# Reshaping a minibinder's interface with shikimate kinase

The target is shikimate kinase from Eubacteriales: MKNIVLVGFMGSGKSSIGHRLARKLGYQFVDTDYAIEEVTGLTVEQIFAKHGIKRFRGEEVLLVSKLADKEGVVIATGGGLVLNSQNVEKLQQNGIFICLQASPETICKRVKNKRTRPLLARGNLKEKVIKLLQERKDAYDMADLTISTDHLEPDDIVKIIYKFLLERGVIHGNHSG

The starting binder is: DEDEEIREMFQEAERLARQGNIEELARAFLRALEFYGGSEDEEYVLYAFLRLLQRYGYIPPDQ

Co-folded model of the target and the binder:
């Protein structure tokens, strides 16, 4: 029973889709950032403020080692977890990688509201974020399947993933039935 | 050490976010991205800053 590893930038729907997929498969669900927050008792940003980025990377490595030994888990990866090739290699041993892709414009729309509009306009912050997202579109080349989510509902995305897993022989039919 | 700067930046960012000081928060974010530009750390900084914004209610949580 392989693990299902969801990759993609924040706002791409990894946690939401991951929850739905895990329920449909009868798999466990893990969000890596939430798992690190539970273990440390600190939020991601508090880890950075108190201990730094190196400590957070270390927590990601430890968690990946634990998850690589499991099976039947849908894993929503956070932050820069997949920028570390050793993390990717460990998860690839028993995992299928699925990239949930959203355009920079869609990500900005999903995070924009009355409170964030002044922040996003300040000092070309919006343009900087869009540029970074565009520069990183190839960061997910390890994915076995890439799904553009811009115009799809969550249930449609789950169906696409489910069909792909069936075609790959990762799961067998009538599981949800 | 190299993580000292990250710690200081995020300690300030968290303080500014708690205070609701959006203008200084935006400046702190831009300074951090400029400082770490072109490195692996830039994406961690971007991600952590967006998480901070989610925590303090400036952007919605992930769906």
């Amino acid at each position: 029973m392989k693990n299902i590893v969801l990759v993609g930038f924040m706002g791409s729907g990894k946690s939401s889709i991951g929850h739905r997929l895990a329920r449909k498969l009868g798999y466990q669900f893990v969000d890596t950032d939430y798992a690190i927050e539970e273990v440390t008792g600190l939020t991601v940003e508090q880890i950075f403020a108190k201990h730094g980025i190196k400590r957070f990377r270390g927590e990601e490595v430890l968690l990946v080692s634990k998850l690589a030994d499991k099976e039947g888990v849908v894993i929503a990866t956070g932050g820069g977890l997949v920028l570390n090739s050793q993390n990717v290699e460990k998860l690839q041993q028993n995992g299928i990688f699925i990239c949930l892709q959203a355009s920079p414009e869609t990500i900005c729309k999903r995070v924009k509201n009355k409170r964030t509009r002044p922040l996003l306009a300040r000092g070309n912050l919006k343009e900087k974020v869009i540029k970074l997202l565009q520069e990183r579109k190839d960061a997910y080349d390890m994915a076995d399947l890439t799904i553009s989510t811009d115009h799809l509902e969550p249930d449609d995305i789950v169906k696409i993933i489910y069909k792909f897993l069936l075609e790959r022989g990762v799961i067998h039919g009538n599981h949800s039935g | 050490d190299e993580d000292e700067e990250i710690r200081e930046m995020f300690q300030e960012a968290e303080r500014l976010a708690r205070q609701g000081n959006i203008e200084e928060l935006a400046r702190a974010f831009l300074r951090a991205l400029e400082f770490y530009g072109g490195s692996e750390d830039e994406e961690y900084v971007l991600y952590a800053f967006l998480r901070l914004l989610q925590r303090y209610g400036y952007i919605p949580p992930d769906q």

All structures and outcomes here are computed predictions, untested by experiment.

## Helix 1 and the C-terminal strand

The Q11M+P60H variant's predicted affinity for the target decreases. Met11 still touches target Ala49 but cannot reproduce glutamine's hydrogen bond to its backbone. In the strand, His60 gives up proline's packing on target Val111. Either loss could matter, and the starting design remains the current lead.

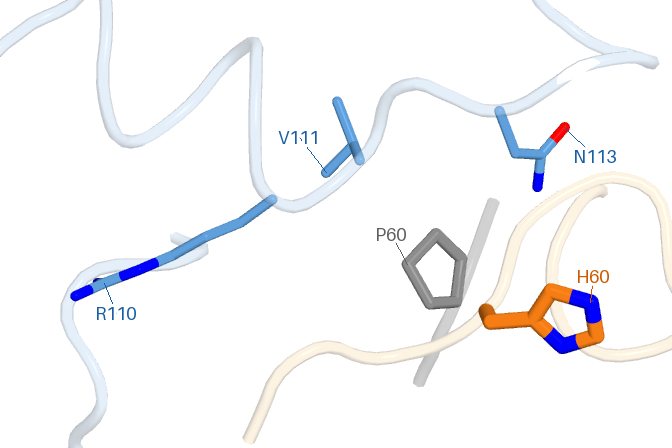
P60H near target Arg110, Val111 and Asn113, with the old side chain gray, the new one orange and target residues blue. Each close-up shows one of several predicted models, with close polar atoms joined by dashes; the discussion ignores those that don't recur across predictions.

D3Y+R7A+L50Q greatly weakens predicted binding. In the lead, Asp3 and Arg7 cover the target's Ala49 to Lys54 stretch, while Leu50 in helix 3 rests on target Phe9 and Met10. The candidate has no reliable pose, so its contacts cannot be read, though polar glutamine plausibly suits that greasy patch poorly.

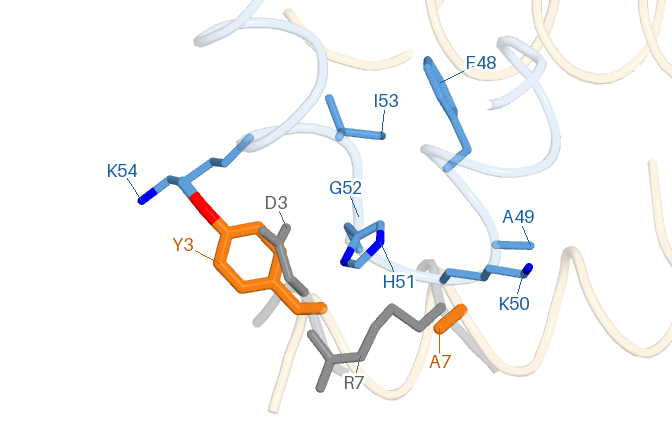
D3Y and R7A beside target residues Phe48 to Lys54.

With D3L+I6N+I59M, modelled binding suffers severely. These replacements remove Asp3's hydrogen bond to the target Lys54 backbone and two branched side chains: Ile6, against target Gly52, and Ile59, against target Val111 and Thr116. The binder's placement is again too uncertain to single out a cause.

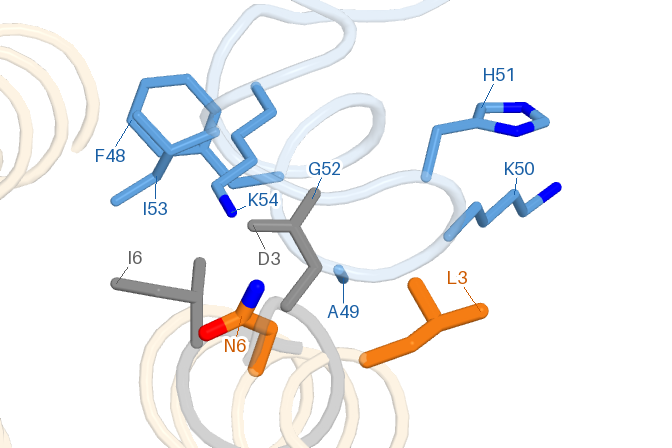
D3L and I6N beside target residues Phe48 to Lys54.

## The acidic residues of helices 1 and 3

The predictions place D3E+D41Y+R55H below the current lead. Glu3 loses the hydrogen bond to target Lys54. In helix 3, Tyr41 and His55 forfeit salt bridges to target Arg57 and Glu45, respectively. A new bridge from binder Glu42 to target Arg136 apparently does not compensate.

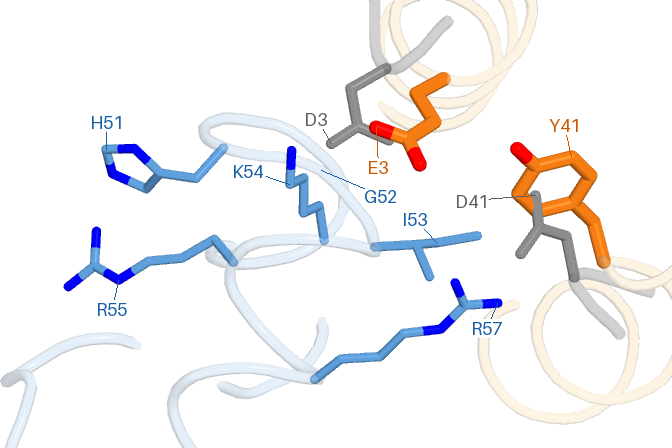
D3E and D41Y with target Gly52, Ile53, Lys54 and Arg57.

For D3N+E40N+E42Q, computed affinity falls. Asn3 finds backbone hydrogen bonds at target His51 and Ile53, but Asn40 loses the salt bridge to target Arg57, and Gln42 only grazes target Leu132. Removing three negative charges near basic target residues may be the cost.

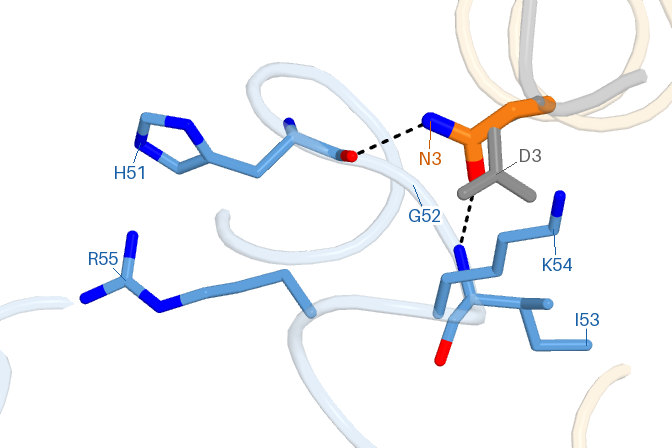
D3N among target residues His51 to Arg55.

D41L+E42Y+L50H is expected to weaken binding. Leu41 keeps contact with target Ile53 but cannot pair with Arg57, while Tyr42 still meets target Leu132. His50 trades target Phe9 for Val111, and binder Phe29, Leu46 and Leu53 each lose a hydrophobic contact, suggesting that the disturbance spreads.

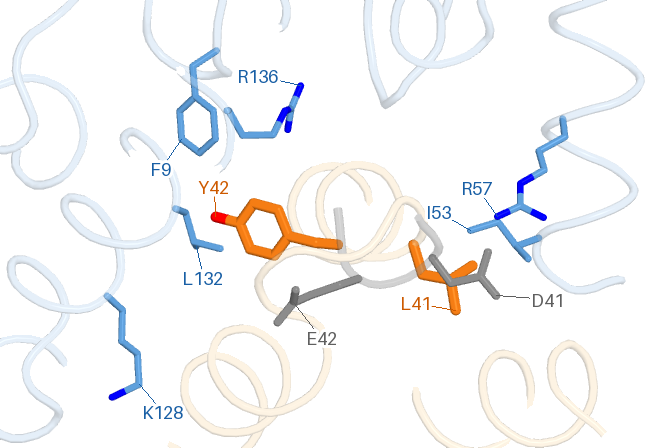
E42Y and D41L with target Ile53, Arg57 and Leu132.

## Helix 2 and the face of helix 3

Under L25H+A26V+L30Y, predicted binding suffers heavily. In helix 2, Tyr30 adds packing on target Leu120 and Gly123 and a hydrogen bond to the Leu125 backbone. However, Val26 loses target Arg122, His25 makes no lasting contact, and binder Leu53 leaves target Leu119. The extra bulk may unsettle the helix.

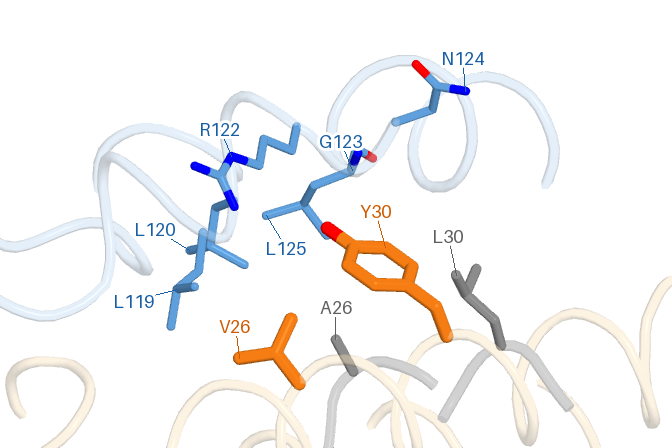
L30Y and A26V against target Leu119, Leu120, Arg122 and Leu125.

D3Y+F29M+Y47K comes out below the lead in predicted binding. Tyr3 hardly reaches the target, while Met29 keeps target Leu125 and adds Leu119. Lys47 forms a salt bridge with target Asp33 but abandons tyrosine's packing on Met10, Gly78 and Gly79, so charge may be a poor substitute for a ring here.

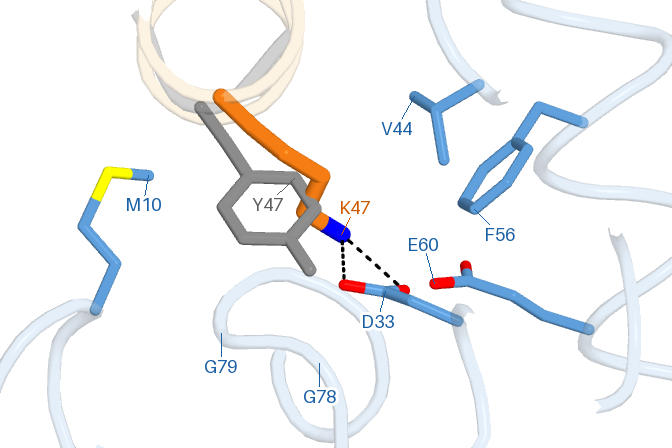
Y47K with target Met10, Asp33, Val44, Gly78 and Gly79.

The L30E+E43N+Y58F variant's predicted affinity increases, making it the current lead. Glu30 exchanges packing on target Leu125 for a salt bridge with Arg122 and a hydrogen bond to Asn124. Asn43 stays against target Leu83 and Arg136, without the salt bridge. Phe58 keeps target Arg115, and its backbone bonds to Asn113. The new polar links probably help, although no replacement is tested alone.

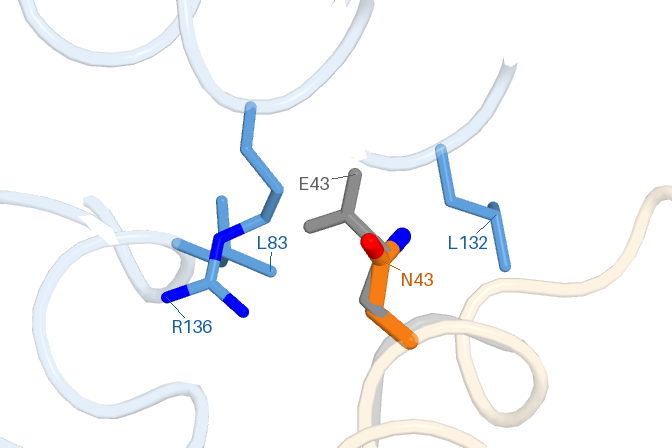
E43N beside target Leu83, Leu132 and Arg136.

R7S+A26F+Q63N weakens modelled binding. Ser7 swaps arginine's packing along target Ala49 to His51 for hydrogen bonds to the Phe48 and Ala49 backbone. Asn63 keeps only part of the bonding to target Ser16. Phe26 spreads onto target Thr116, Leu120 and Leu125, but binder Glu30 loses its bond to target Asn124, perhaps through crowding.

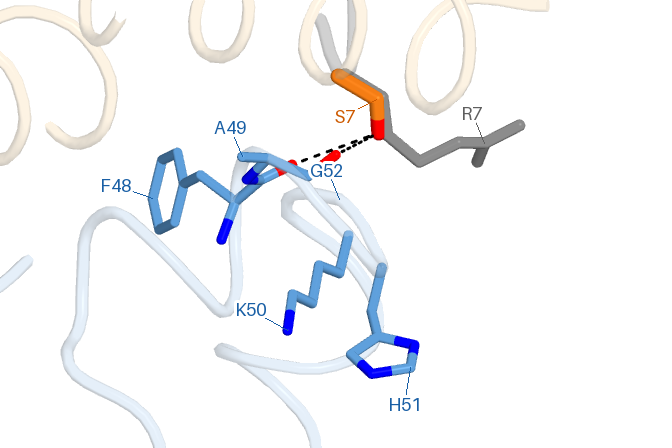
R7S beside target residues Phe48 to Gly52.

As for E14M+E42A+R51M, predicted binding improves, and this candidate takes the lead. Met14 in helix 1 packs on target Glu45 and Gln46, where glutamate made little contact and may have been repelled. Ala42 suffices to touch target Leu132. Met51 rests on target Tyr34 and Val44, giving up arginine's salt bridges to Asp33 and Glu37. Burying charges is costly, so neutral packing may serve better here.

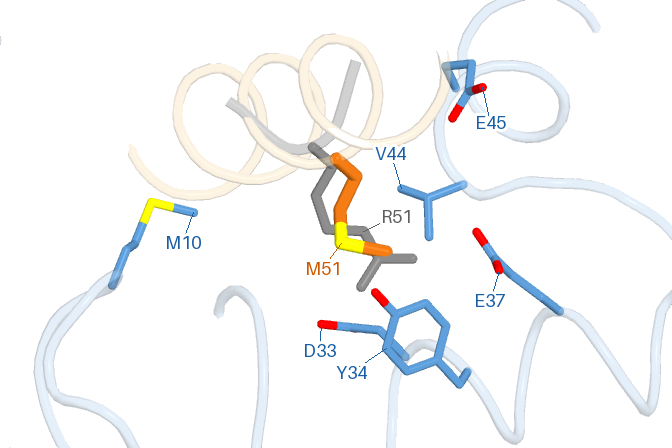
R51M with target Asp33, Tyr34, Glu37 and Val44.

Modelling puts Y47F+D62Q above the current lead, which it replaces. Phe47 loses the hydrogen bond to target Asp33 but keeps a ring beside Asp33 and Gly79, now also touching Val44 and Phe56. In the tail, Gln62 moves from target Ser15 to Met10. Taken with the Lys47 candidate, this suggests the ring matters more than a polar link to Asp33.

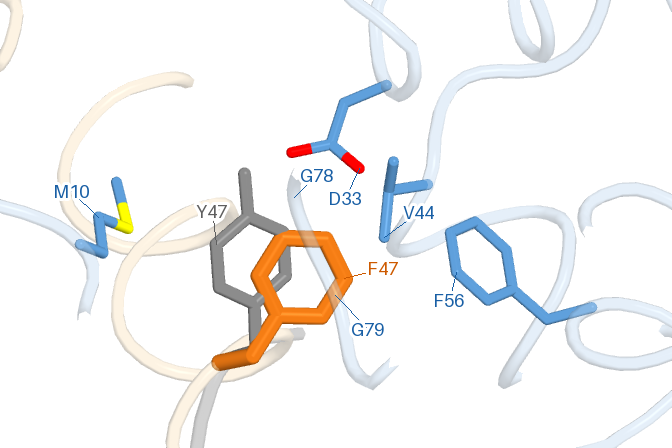
Y47F among target Asp33, Val44, Phe56 and Gly79.

## The C-terminal segment and the flanking helices

The R7S+I22E+P60E variant's predicted affinity is about unchanged, and the lead stands. Ser7 again trades packing for a bond to the target Ala49 backbone. Glu22 keeps target Leu119 and exchanges Pro118 for Arg115, while Glu60, like proline, only brushes the target. Gains and losses may cancel.

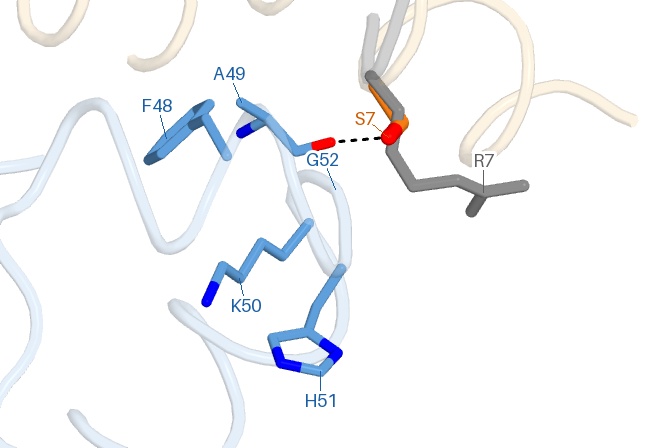
R7S near target Ala49, Lys50 and His51.

A26F+P61I reduces computed binding. Neither residue at position 61 holds a stable contact. Phe26 again reaches beyond target Leu119 to Thr116, Leu120 and Leu125, but binder Phe29 and Leu46 lose target Val129. Every candidate enlarging Ala26 has fared worse, suggesting that a small residue lets its neighbors settle.

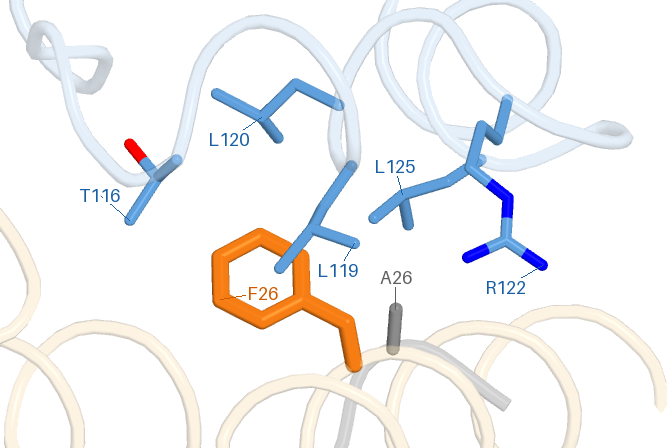
A26F against target Thr116, Leu119, Leu120 and Leu125.

With G37R+P60E, predicted binding is essentially unaffected, so neither replacement is kept. Arg37, at the end of helix 2, brings a positive charge near target Lys131 where glycine had no regular contact. Glu60 only skims target Asn113. Neither gains a useful partner.

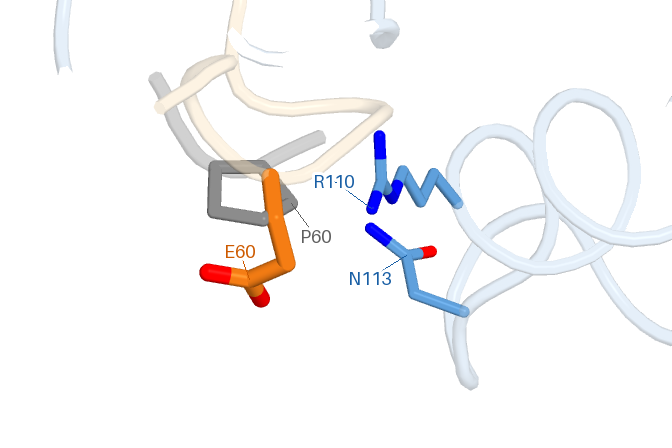
P60E near target Arg110 and Asn113.

The predictions rank D3E+D41Y+P61I far below the lead. Glu3 gains a salt bridge to target Lys54, but binder Ile6 and Arg7 lose their packing on target Gly52 and on Lys50 and His51, respectively. Tyr41 again drops the bridge to target Arg57, and Ile61 finds no partner. The shifted helix 1 contacts and the missing charge pair are both plausible causes.

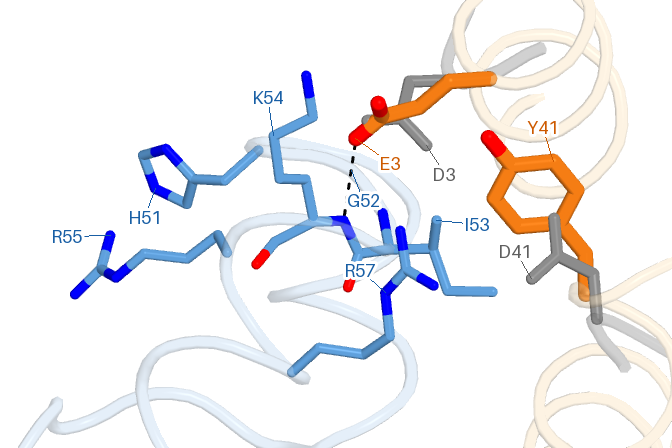
D3E and D41Y with target His51, Ile53, Lys54 and Arg57.

For P60E+P61I+Q63N, predicted affinity rises, and the candidate becomes the lead. Glu60 now pairs backbone to backbone with target Lys112, and Ile61 packs on target Met10. Asn63 leaves target Ser16 to bond with the Gly13 backbone. Each replacement appeared earlier in candidates that brought no gain, so they probably cooperate: removing both prolines frees backbone amides and may let the strand lie along the target.

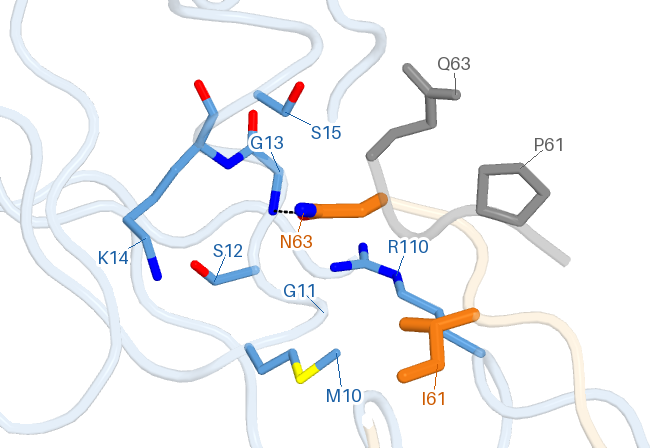
Q63N and P61I beside target Met10, Gly13 and Ser15.

## What this target asks of a binder

This last candidate is the best overall, with a confidently modelled interface and predicted binding far better than at the start. It carries L30E+E43N+Y58F, E14M+E42A+R51M, Y47F+D62Q and P60E+P61I+Q63N.

Its sequence is: DEDEEIREMFQEAMRLARQGNIEELARAFERALEFYGGSEDANYVLFAFLMLLQRYGFIEIQN

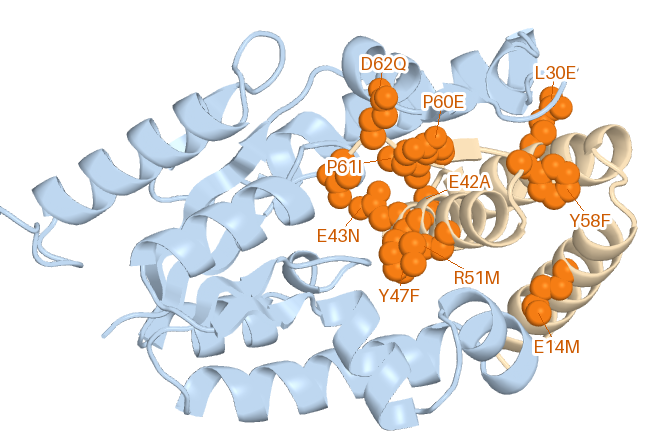
The final complex, with the target pale blue, the binder pale orange and side chains that differ from the start as orange spheres.

The predictions favor an aromatic and hydrophobic center on binder helix 3. Tyr44, never replaced, sits among target Phe48, Ile53 and Phe56 and bonds to Glu60 and Gly80. Phe47 lies against target Val44 and Phe56, while Leu50 and Met51 cover target Met10.

Around this center, they favor well-placed polar groups: binder Asp3 at the target Ile53 and Lys54 backbone, Asp41 opposite target Arg57, Arg55 opposite target Glu45, and Glu30 near target Asn124 and Lys128. Binder positions 14, 42 and 43 do well with neutral side chains. The C-terminal segment does best without its two prolines, pairing its backbone with target Arg110, Lys112 and Lys114.

The predictions disfavor candidates that replace binder Asp3 or Asp41, enlarge Ala26, put a polar residue at position 50 or substitute lysine for the ring at 47. Because replacements always come in groups, these preferences are inferences from combinations.